# Mutating an antibody Fv against a bacterial DUF2007 protein

An arginine on a β-strand, with a phenylalanine two positions away on either side, marked the modelled binding site on the target, a bacterial DUF2007 domain-containing protein. Nothing was measured in a laboratory: structures and outcomes alike were computed.

Target sequence: MENFERIIKLENEIEAQLVGSILEERGIPHFIRTFHDTAYDGLIQVVEGWGEVLAPSEYKDTIISIVEDVRQNRDEN

Starting Fv: VH: QVQLVQSGAEVQKPGASVKVSCKASGYTFTRRIINWVRQATGQGLEWMGWMNPQNGQTGYAQKFQGRVTLTRNTSISTAYMELTSLRSEDTAVYYCATEDPRLPGGSLAAYYWGQGTLVTVSS VL: DIQLTQSPSSLSASVGDSVTITCRASQGINDDFAWYQQRPGKVPEVLIYAADNLQSGVPSRFSGSGSGTDFTLTISSLQPEDVATYYCQKSEGLRLTFGQGTRLEIK

Co-folded model of the target and the binder:
Amino acid sequence: MENFERIIKLENEIEAQLVGSILEERGIPHFIRTFHDTAYDGLIQVVEGWGEVLAPSEYKDTIISIVEDVRQNRDEN
Amino acid sequence: QVQLVQSGAEVQKPGASVKVSCKASGYTFTRRIINWVRQATGQGLEWMGWMNPQNGQTGYAQKFQGRVTLTRNTSISTAYMELTSLRSEDTAVYYCATEDPRLPGGSLAAYYWGQGTLVTVSS
Amino acid sequence: DIQLTQSPSSLSASVGDSVTITCRASQGINDDFAWYQQRPGKVPEVLIYAADNLQSGVPSRFSGSGSGTDFTLTISSLQPEDVATYYCQKSEGLRLTFGQGTRLEIK
């Protein structure tokens, strides 16, 4: 089993859900980690982003491309 | 209040298998990695592997590859560790542990620990 | 797998002493490093995460430092309640590695 590494930060829950759905559909091994628990943590928490994707390094470029495509489609609309 | 509650102590014979459960509460079970760590009496901590409850994917320490299987049942927020072909040197306390993804820097430290499950392997 | 080597393996010191425990990784350059305290009969507890962040409720006499392959835990002004075994731990992706432990006793 290859080791998972940190690939890219995610900006919000909607982005994470879209990216996660694409990764699952393509059968790409992944773990999407969120920095926000379902319990309310307060509005002043300092975070580097909303969450992150971890995956085997062989999928790094593919995952970055998927995230960038998701962001581009949002920006073009 | 994250809590991990493990099944009770086990006694097994060499060559048998053991399956330890770890029930999680106080957080969304599928959003955090579960680690398994063991500790023989008077000895250090040994990482056994991780399990992603979202999809059941796992990674194992090389020492345990082929003998350990980590699984879960998401409907009851429970993780499992099964160790096969037991030997006397597998006698240890077995812990499940999970992360706190809100720690600065996104630390993956094993932050919350179960109470431990003693597994004794003897003839 | 990455190996972590702690020094010393055991240590005996007096109340009020300053003690230092080191941890060396066989490889790796990230700072996802943690220090744990395990008091006799208890489960391990995080003292320090991300190399130098003190866990809430941990006394300020504990400090962590280091980067790359060399990391240090310092206990200034040792107290009787600091009797424990201390472990370093490095994360590489999702894989964890623990040091062999340093047993601290009071003379």
């Amino acid at each position: 089993m290859e080791n998972f590494e940190r690939i890219i930060k995610l900006e919000n829950e909607i982005e994470a859900q879209l990216v996660g759905s694409i990764l699952e559909e393509r059968g790409i091994p992944h773990f999407i980690r969120t920095f926000h628990d379902t319990a309310y943590d307060g509005l002043i928490q300092v975070v580097e982003g909303w969450g992150e994707v971890l995956a085997p390094s062989e999928y790094k470029d593919t995952i970055i491309s998927i995230v960038e495509d998701v962001r581009q489609n949002r920006d073009e609309n | 209040q994250v809590q991990l509650v493990q099944s009770g102590a086990e006694v097994q014979k060499p060559g048998a298998s053991v399956k330890v459960s770890c029930k999680a509460s106080g957080y969304t079970f599928t959003r955090r990695i579960i680690n398994w760590v063991r500790q023989a009496t008077g000895q250090g901590l040994e990482w056994m592997g991780w399990m992603n409850p979202q999809n059941g994917q796992t990674g194992y320490a090389q020492k345990f590859q082929g003998r350990v299987t980590l699984t879960r049942n998401t409907s009851i927020s429970t993780a499992y560790m099964e160790l096969t072909s037991l030997r006397s040197e597998d006698t240890a306390v077995y812990y499940c542990a999970t992360e706190d993804p809100r720690l600065p820097g996104g630390s993956l430290a094993a932050y919350y620990w179960g109470q431990g499950t003693l597994v004794t392997v003897s003839s | 797998d990455i190996q972590l080597t702690q020094s010393p393996s055991s240590l005996s010191a007096s109340v009020g002493d300053s003690v230092t425990i080191t941890c060396r990784a066989s490889q790796g350059i990230n700072d996802d490093f943690a220090w744990y305290q395990q008091r006799p009969g208890k489960v391990p507890e995080v003292l320090i995460y991300a190399a130098d962040n003190l866990q809430s409720g941990v006394p300020s006499r504990f400090s962590g430092s280091g980067s790359g392959t060399d990391f240090t835990l310092t206990i200034s002004s040792l107290q009787p309640e600091d009797v424990a075994t201390y472990y370093c731990q490095k994360s590489e992706g999702l894989r964890l590695t623990f040091g062999q432990g340093t047993r601290l006793e009071i003379k």

Numbering is sequential along each chain. That arginine, target R33, initially met heavy-chain E99, P101, G106, S107 and L108 in CDR-H3, while CDR-L3 lay against the target's N-terminal segment. Each design was made from the running best, and only improvements were carried forward.

## Heavy-chain R to W at position 32 and I to F at position 33

With these mutations, the binder was predicted to hold the target far less firmly. In CDR-H1, R32 had formed a salt bridge with target D37, and I33 had rested against target F31. No reliable pose emerged, but lost charge and added bulk were both plausible causes.

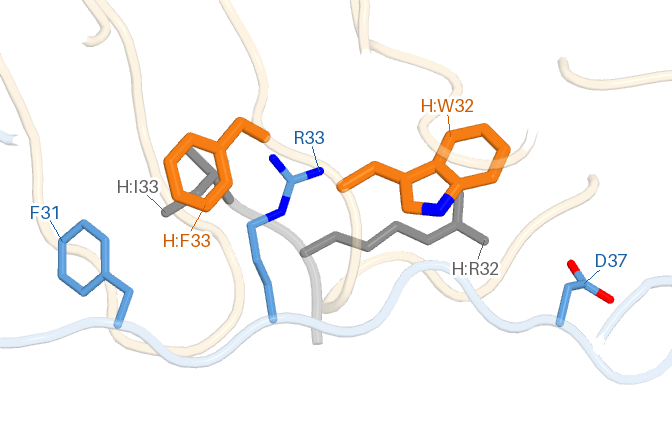
Heavy-chain R to W at position 32 and I to F at position 33 (old side chains gray, new orange), with target F31, R33 and D37 (blue). Each close-up shows one of several predicted models, with close polar atoms joined by dashes; the text follows the consensus of the predictions, so the two can differ.

## Heavy-chain W to Y at position 50 and L to Q at position 108

This variant, built from the running best, was the weaker predicted binder. Heavy-chain W50 had contacted target F4, and heavy-chain L108 had lain against target R6 and R33. The new arrangement was uncertain; a smaller ring or a polar amide may have weakened that packing.

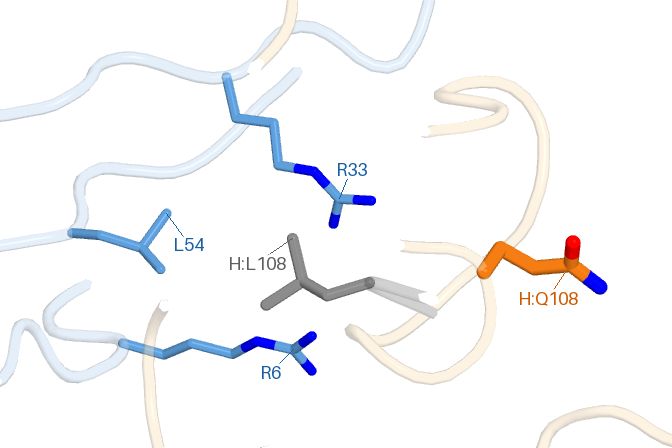
Heavy-chain L to Q at position 108, overlaid on the earlier pose, with target R6, R33 and L54.

## Heavy-chain T to L at position 58 and light-chain G to F at position 93

Due to this pair, the modelled interaction was undermined. Heavy-chain T58 had grazed target M1, and light-chain G93 had skirted target N3, F4 and E5. The variant could not be placed confidently, though CDR-L3 perhaps lacked room for a ring.

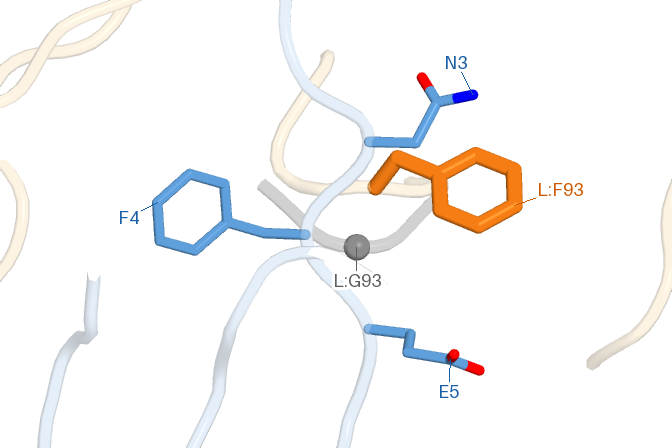
Light-chain G to F at position 93, with target N3, F4 and E5.

## Heavy-chain R to E at position 31 and G to I at position 106

After these mutations, predicted affinity fell relative to the running best. Heavy-chain R31 had made only glancing contacts; its replacement hydrogen-bonded to target T38 but sat near target D37, suggesting charge repulsion. Heavy-chain I106 packed against target R6 and R33 without the backbone hydrogen bonds glycine had made to them.

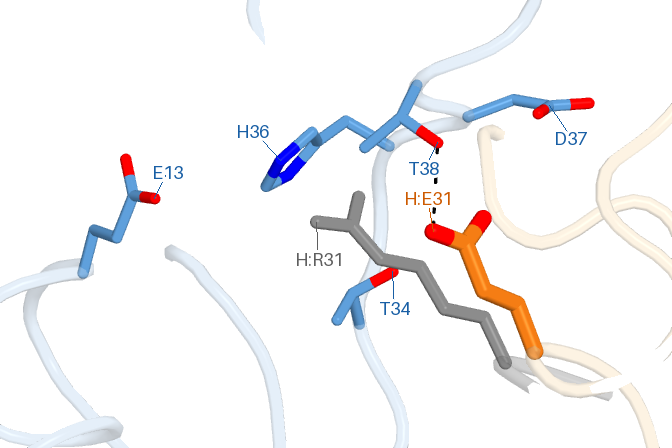
Heavy-chain R to E at position 31, with target E13, D37 and T38.

## Heavy-chain G to H at positions 59 and 106

With both histidines, the binder was predicted to hold the target more firmly, and became the running best. Heavy-chain H59 packed against target E2, where glycine had merely brushed target M1. Heavy-chain H106 kept the backbone bonds to target R6 and R33 and reached target F35. Heavy-chain Q57 gained packing against target F4, while light-chain R95 lost its packing against target N3. The rings may have helped by adding surface while preserving backbone bonding.

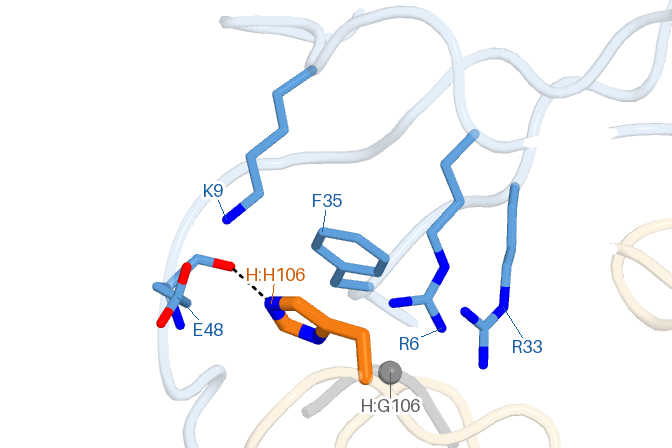
Heavy-chain G to H at position 106, with target R6, R33, F35 and E48.

## Heavy-chain T to H at position 28 and light-chain G to Q at position 93

Built from the new running best, this variant was a much weaker predicted binder. Heavy-chain T28 had hydrogen-bonded to target D37 through backbone and side chain, and light-chain G93 had grazed target F4 and E5. No dependable pose resulted; losing either threonine's hydroxyl or glycine's compactness could have mattered.

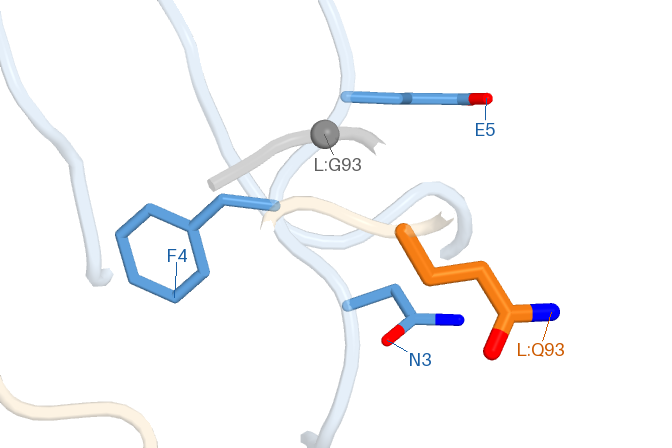
Light-chain G to Q at position 93, overlaid on the earlier pose, with target N3, F4 and E5.

## Heavy-chain I to T at position 33, E to L at position 99 and P to R at position 104

Due to these mutations, the computed interaction was severely undermined. Heavy-chain I33 had contacted target F31, heavy-chain E99 had salt-bridged target R33, and heavy-chain P104 had lacked a steady partner. Removing the arginine's counter-charge was a likely cost, although the pose remained unresolved.

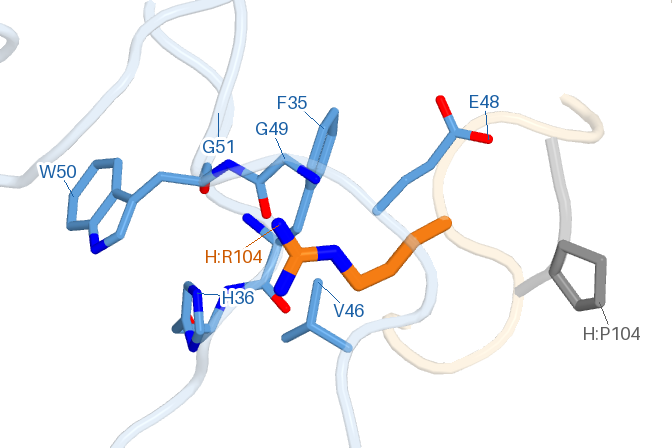
Heavy-chain P to R at position 104, overlaid on the earlier pose, with target F35, H36 and E48.

## Heavy-chain D to S at position 100 and light-chain L to V at position 94

After this pair, the binder showed a large loss in predicted affinity. Heavy-chain D100 had scarcely met target R33, whereas light-chain L94 had paired backbones with target F4 and nestled against target F4, F31 and L54. No pose was trustworthy, but the shorter, β-branched valine may have fitted this hydrophobic patch poorly.

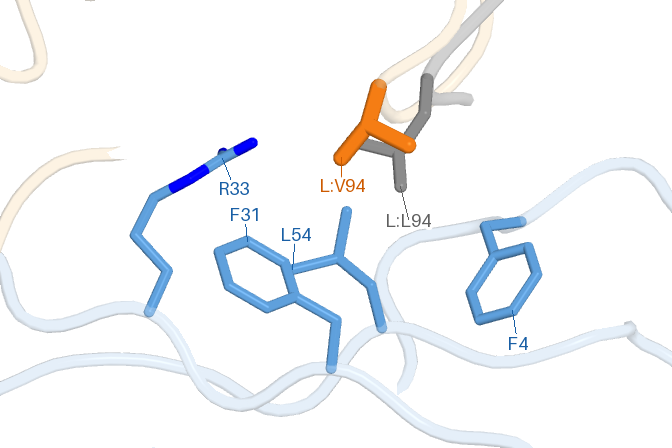
Light-chain L to V at position 94, with target F4, F31 and L54.

## Heavy-chain G to L at position 26 and N to M at position 52

With these mutations, the binder was expected to hold the target less firmly. Heavy-chain position 26 had no steady contact before or after, and heavy-chain M52 lay against target F31 as asparagine had. The contacts did not explain the decline.

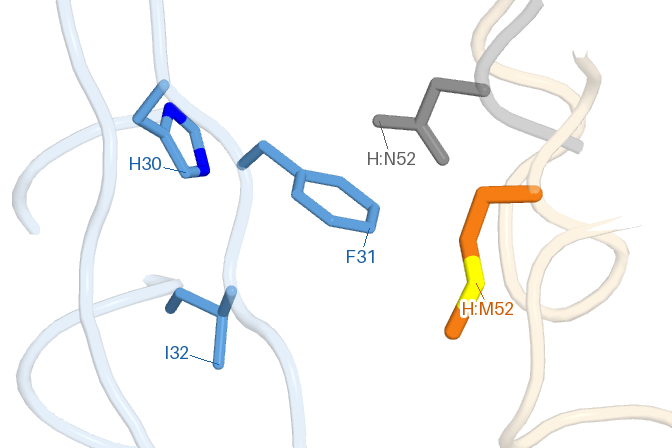
Heavy-chain N to M at position 52, with target H30, F31 and I32.

## Heavy-chain D to R at position 100, P to R at position 101 and S to R at position 107

The triple-arginine variant of the running best was by far the weaker predicted binder. In CDR-H3, D100 had brushed target R33, S107 had bonded to it through the backbone, and P101 had packed against target T34 and F35. Placement was uncertain, but so much positive charge near target R6 and R33 was probably repulsive.

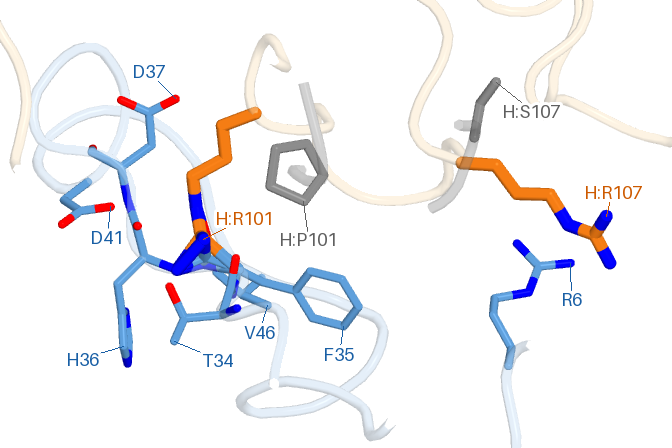
Heavy-chain P to R at position 101 and S to R at position 107, with target R6, T34 and F35.

## Heavy-chain R to S at position 102 and light-chain N to D at position 30

Due to these mutations, the predicted interaction was reinforced, and both were carried forward. Heavy-chain R102 had by then only skimmed target F35 and Y40; serine made a backbone-to-backbone hydrogen bond with target F35, perhaps because its small size let the loop approach. Light-chain position 30 still had no steady contact, and heavy-chain T28 lost a hydrogen bond to target D37.

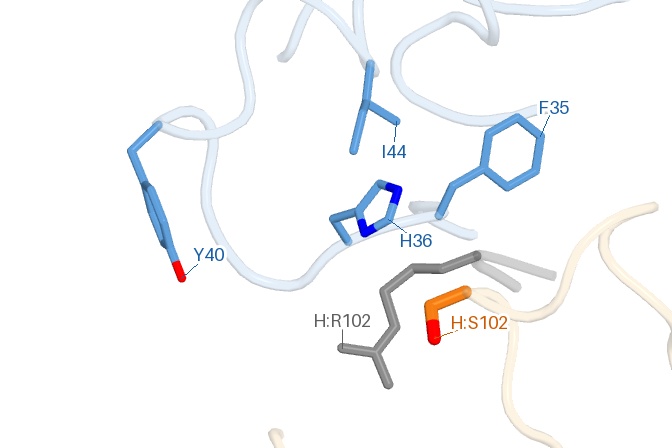
Heavy-chain R to S at position 102, with target F35, H36 and Y40.

## Heavy-chain H to I at position 106 and light-chain D to Y at position 32

After this pair, computed affinity dropped far below that of the running best. Heavy-chain H106 had made backbone bonds to target R6 and R33 and contacted target F35 and E48. Light-chain D32 had salt-bridged target R6. No convincing pose was found, but both mutations may have deprived that arginine of partners.

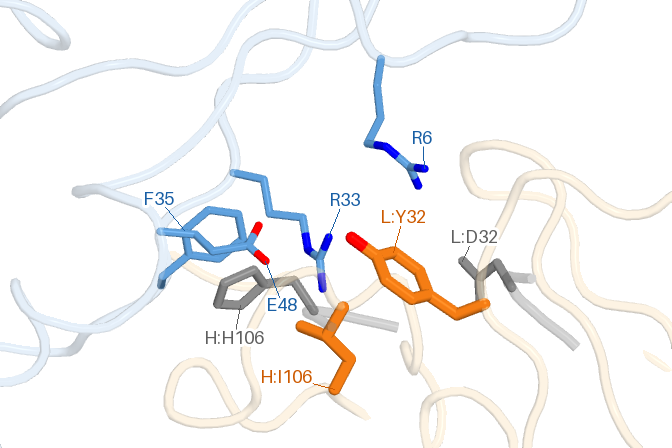
Heavy-chain H to I at position 106 and light-chain D to Y at position 32, with target R6, R33 and F35.

## Heavy-chain I to V at position 33 and H to V at position 59, and light-chain E to T at position 92

With these mutations, the modelled binder held the target much less firmly. Heavy-chain I33 had contacted target F31, heavy-chain H59 had engaged target M1 and E2, and the light-chain E92 backbone had bonded to target N3. Shorter side chains possibly loosened the fit, though the pose was too uncertain to tell.

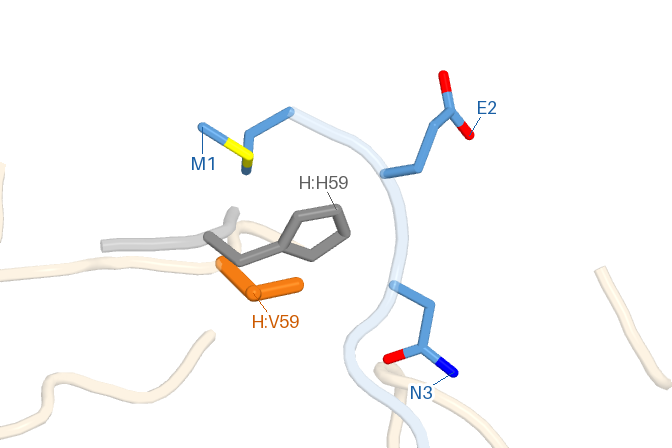
Heavy-chain H to V at position 59, overlaid on the earlier pose, with target M1, E2 and N3.

## Heavy-chain Y to N at position 27 and L to S at position 108

Derived from the running best, this variant was a far weaker predicted binder. Heavy-chain Y27 had grazed target D37, and heavy-chain L108 had supported target R6 and R33; neither replacement kept steady contact. The backbone bonds from heavy-chain S102 to target F35 and heavy-chain H106 to target R33 vanished, as did a salt bridge between heavy-chain R31 and target E13. Leucine may therefore have braced CDR-H3 against the target.

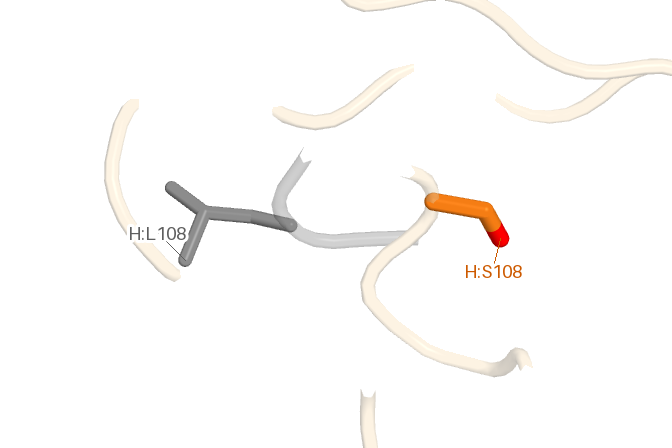
Heavy-chain L to S at position 108, with the old binder overlaid on the new pose and no target residue drawn.

## Heavy-chain S to D at position 102 and L to M at position 108

Due to this pair, the predicted interaction was undermined. Heavy-chain D102 traded the backbone bond with target F35 for bonding and packing with target H36, and approached the like-charged target D37. Heavy-chain M108 retained leucine's contacts and added target L54, while heavy-chain R31 lost its salt bridge. Repulsion and lost bonds may have outweighed the extra packing.

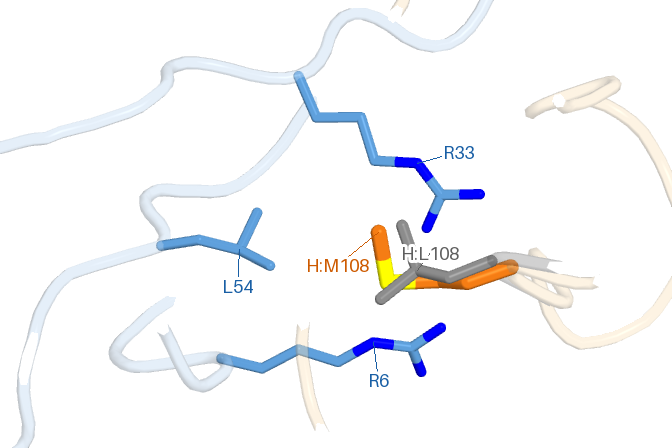
Heavy-chain L to M at position 108, with target R6, R33 and L54.

## Heavy-chain D to Y at position 100 and H to Y at position 106

After both tyrosines were introduced, the binder lost predicted affinity. Heavy-chain Y100 packed against target L43, where aspartate had brushed target R33. Heavy-chain Y106 kept the backbone bonds to the target arginines and added contacts with target K9 and V47, while heavy-chain Y112 bonded to target D41. However, heavy-chain S102 lost its backbone pairing with target F35, suggesting that the larger rings shifted the loop.

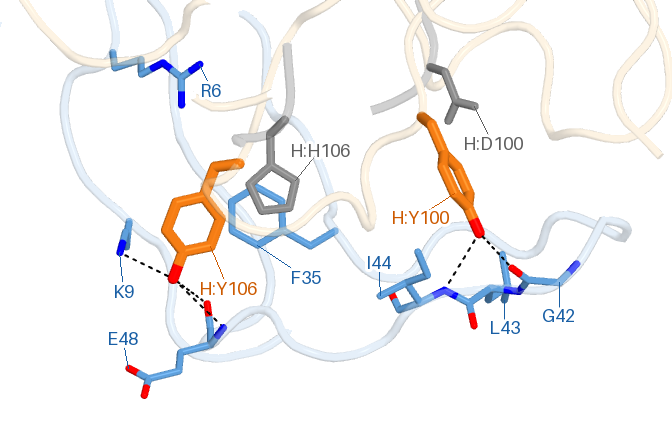
Heavy-chain D to Y at position 100 and H to Y at position 106, with target R6, K9, F35 and L43.

## Heavy-chain R to K at position 31 and N to K at position 55, and light-chain Q to V at position 55

With these mutations, the binder was predicted to hold the target more firmly, and all were kept. Heavy-chain K55 formed a salt bridge with target E24, where asparagine had only grazed target H30. Heavy-chain K31 gave up the bridge to target E13, and light-chain position 55 remained without steady contact. Heavy-chain W50 and Q57 gained contacts with target N3 and M1 respectively, while light-chain L94 lost target F31. The new bridge plausibly helped, but its effect was not isolated.

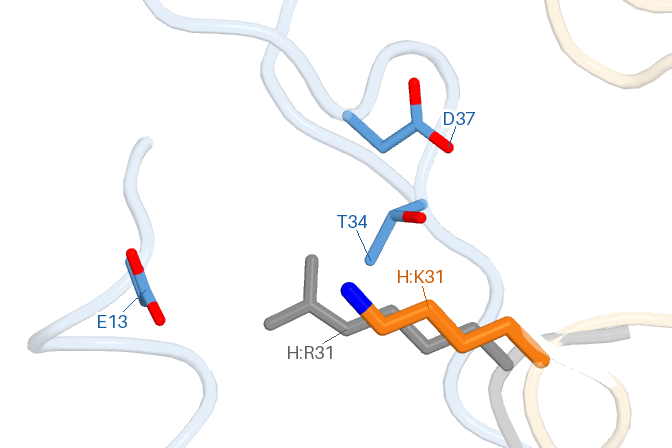
Heavy-chain R to K at position 31, with target E13, T34 and D37.

## Heavy-chain W to F at position 50 and H to R at position 59

This variant of the running best was much the weaker predicted binder. Heavy-chain F50 still met target F4 but, lacking the indole NH, could not hydrogen-bond to target N3. Heavy-chain R59 bonded to the backbone of target E2 instead of M1 and N3, and heavy-chain Q57 lost target M1. A poorer grip around target N3 may have been responsible.

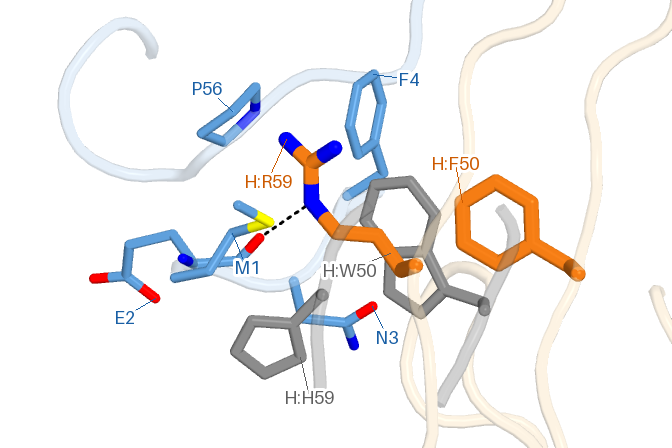
Heavy-chain W to F at position 50 and H to R at position 59, with target M1, E2, N3 and F4.

## The overall best design

The best design combined heavy-chain K31, K55, H59, S102 and H106 with light-chain D30 and V55. Its interface was confidently modelled, and its predicted binding far exceeded that of the starting Fv.

Final Fv: VH: QVQLVQSGAEVQKPGASVKVSCKASGYTFTKRIINWVRQATGQGLEWMGWMNPQKGQTHYAQKFQGRVTLTRNTSISTAYMELTSLRSEDTAVYYCATEDPSLPGHSLAAYYWGQGTLVTVSS VL: DIQLTQSPSSLSASVGDSVTITCRASQGIDDDFAWYQQRPGKVPEVLIYAADNLVSGVPSRFSGSGSGTDFTLTISSLQPEDVATYYCQKSEGLRLTFGQGTRLEIK

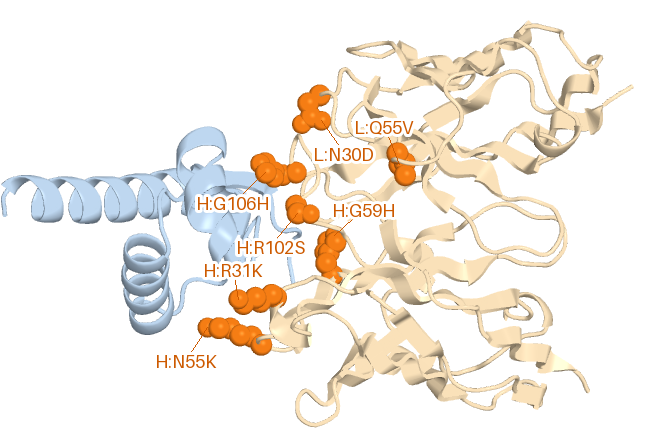
The final complex, with the target pale blue, the binder pale orange and side chains differing from the start as orange spheres.

## What the predictions favored

Because mutations always came in groups, preferences at single positions remained inferences. Around target R6 and R33, the predictions favored acidic partners at light-chain 32 and heavy-chain 99, leucine at heavy-chain 108, and backbone hydrogen bonds from heavy-chain H106 and S107. Target F35 suited heavy-chain P101 and H106 for packing, with a small, neutral residue at heavy-chain 102 for backbone pairing.

The target's hydrophobic F4, F31 and L54 suited heavy-chain I33 and W50 and light-chain L94. Its N-terminus favored rings able to hydrogen-bond, namely heavy-chain W50 and H59, and target E24 offered a partner for lysine at heavy-chain 55.

The predictions disfavored designs that placed acids near target D37, crowded CDR-H3 with arginines, enlarged light-chain G93 or shortened the hydrophobic contact residues. Added packing did not compensate in designs that lost CDR-H3 backbone bonds to target R6, R33 or F35.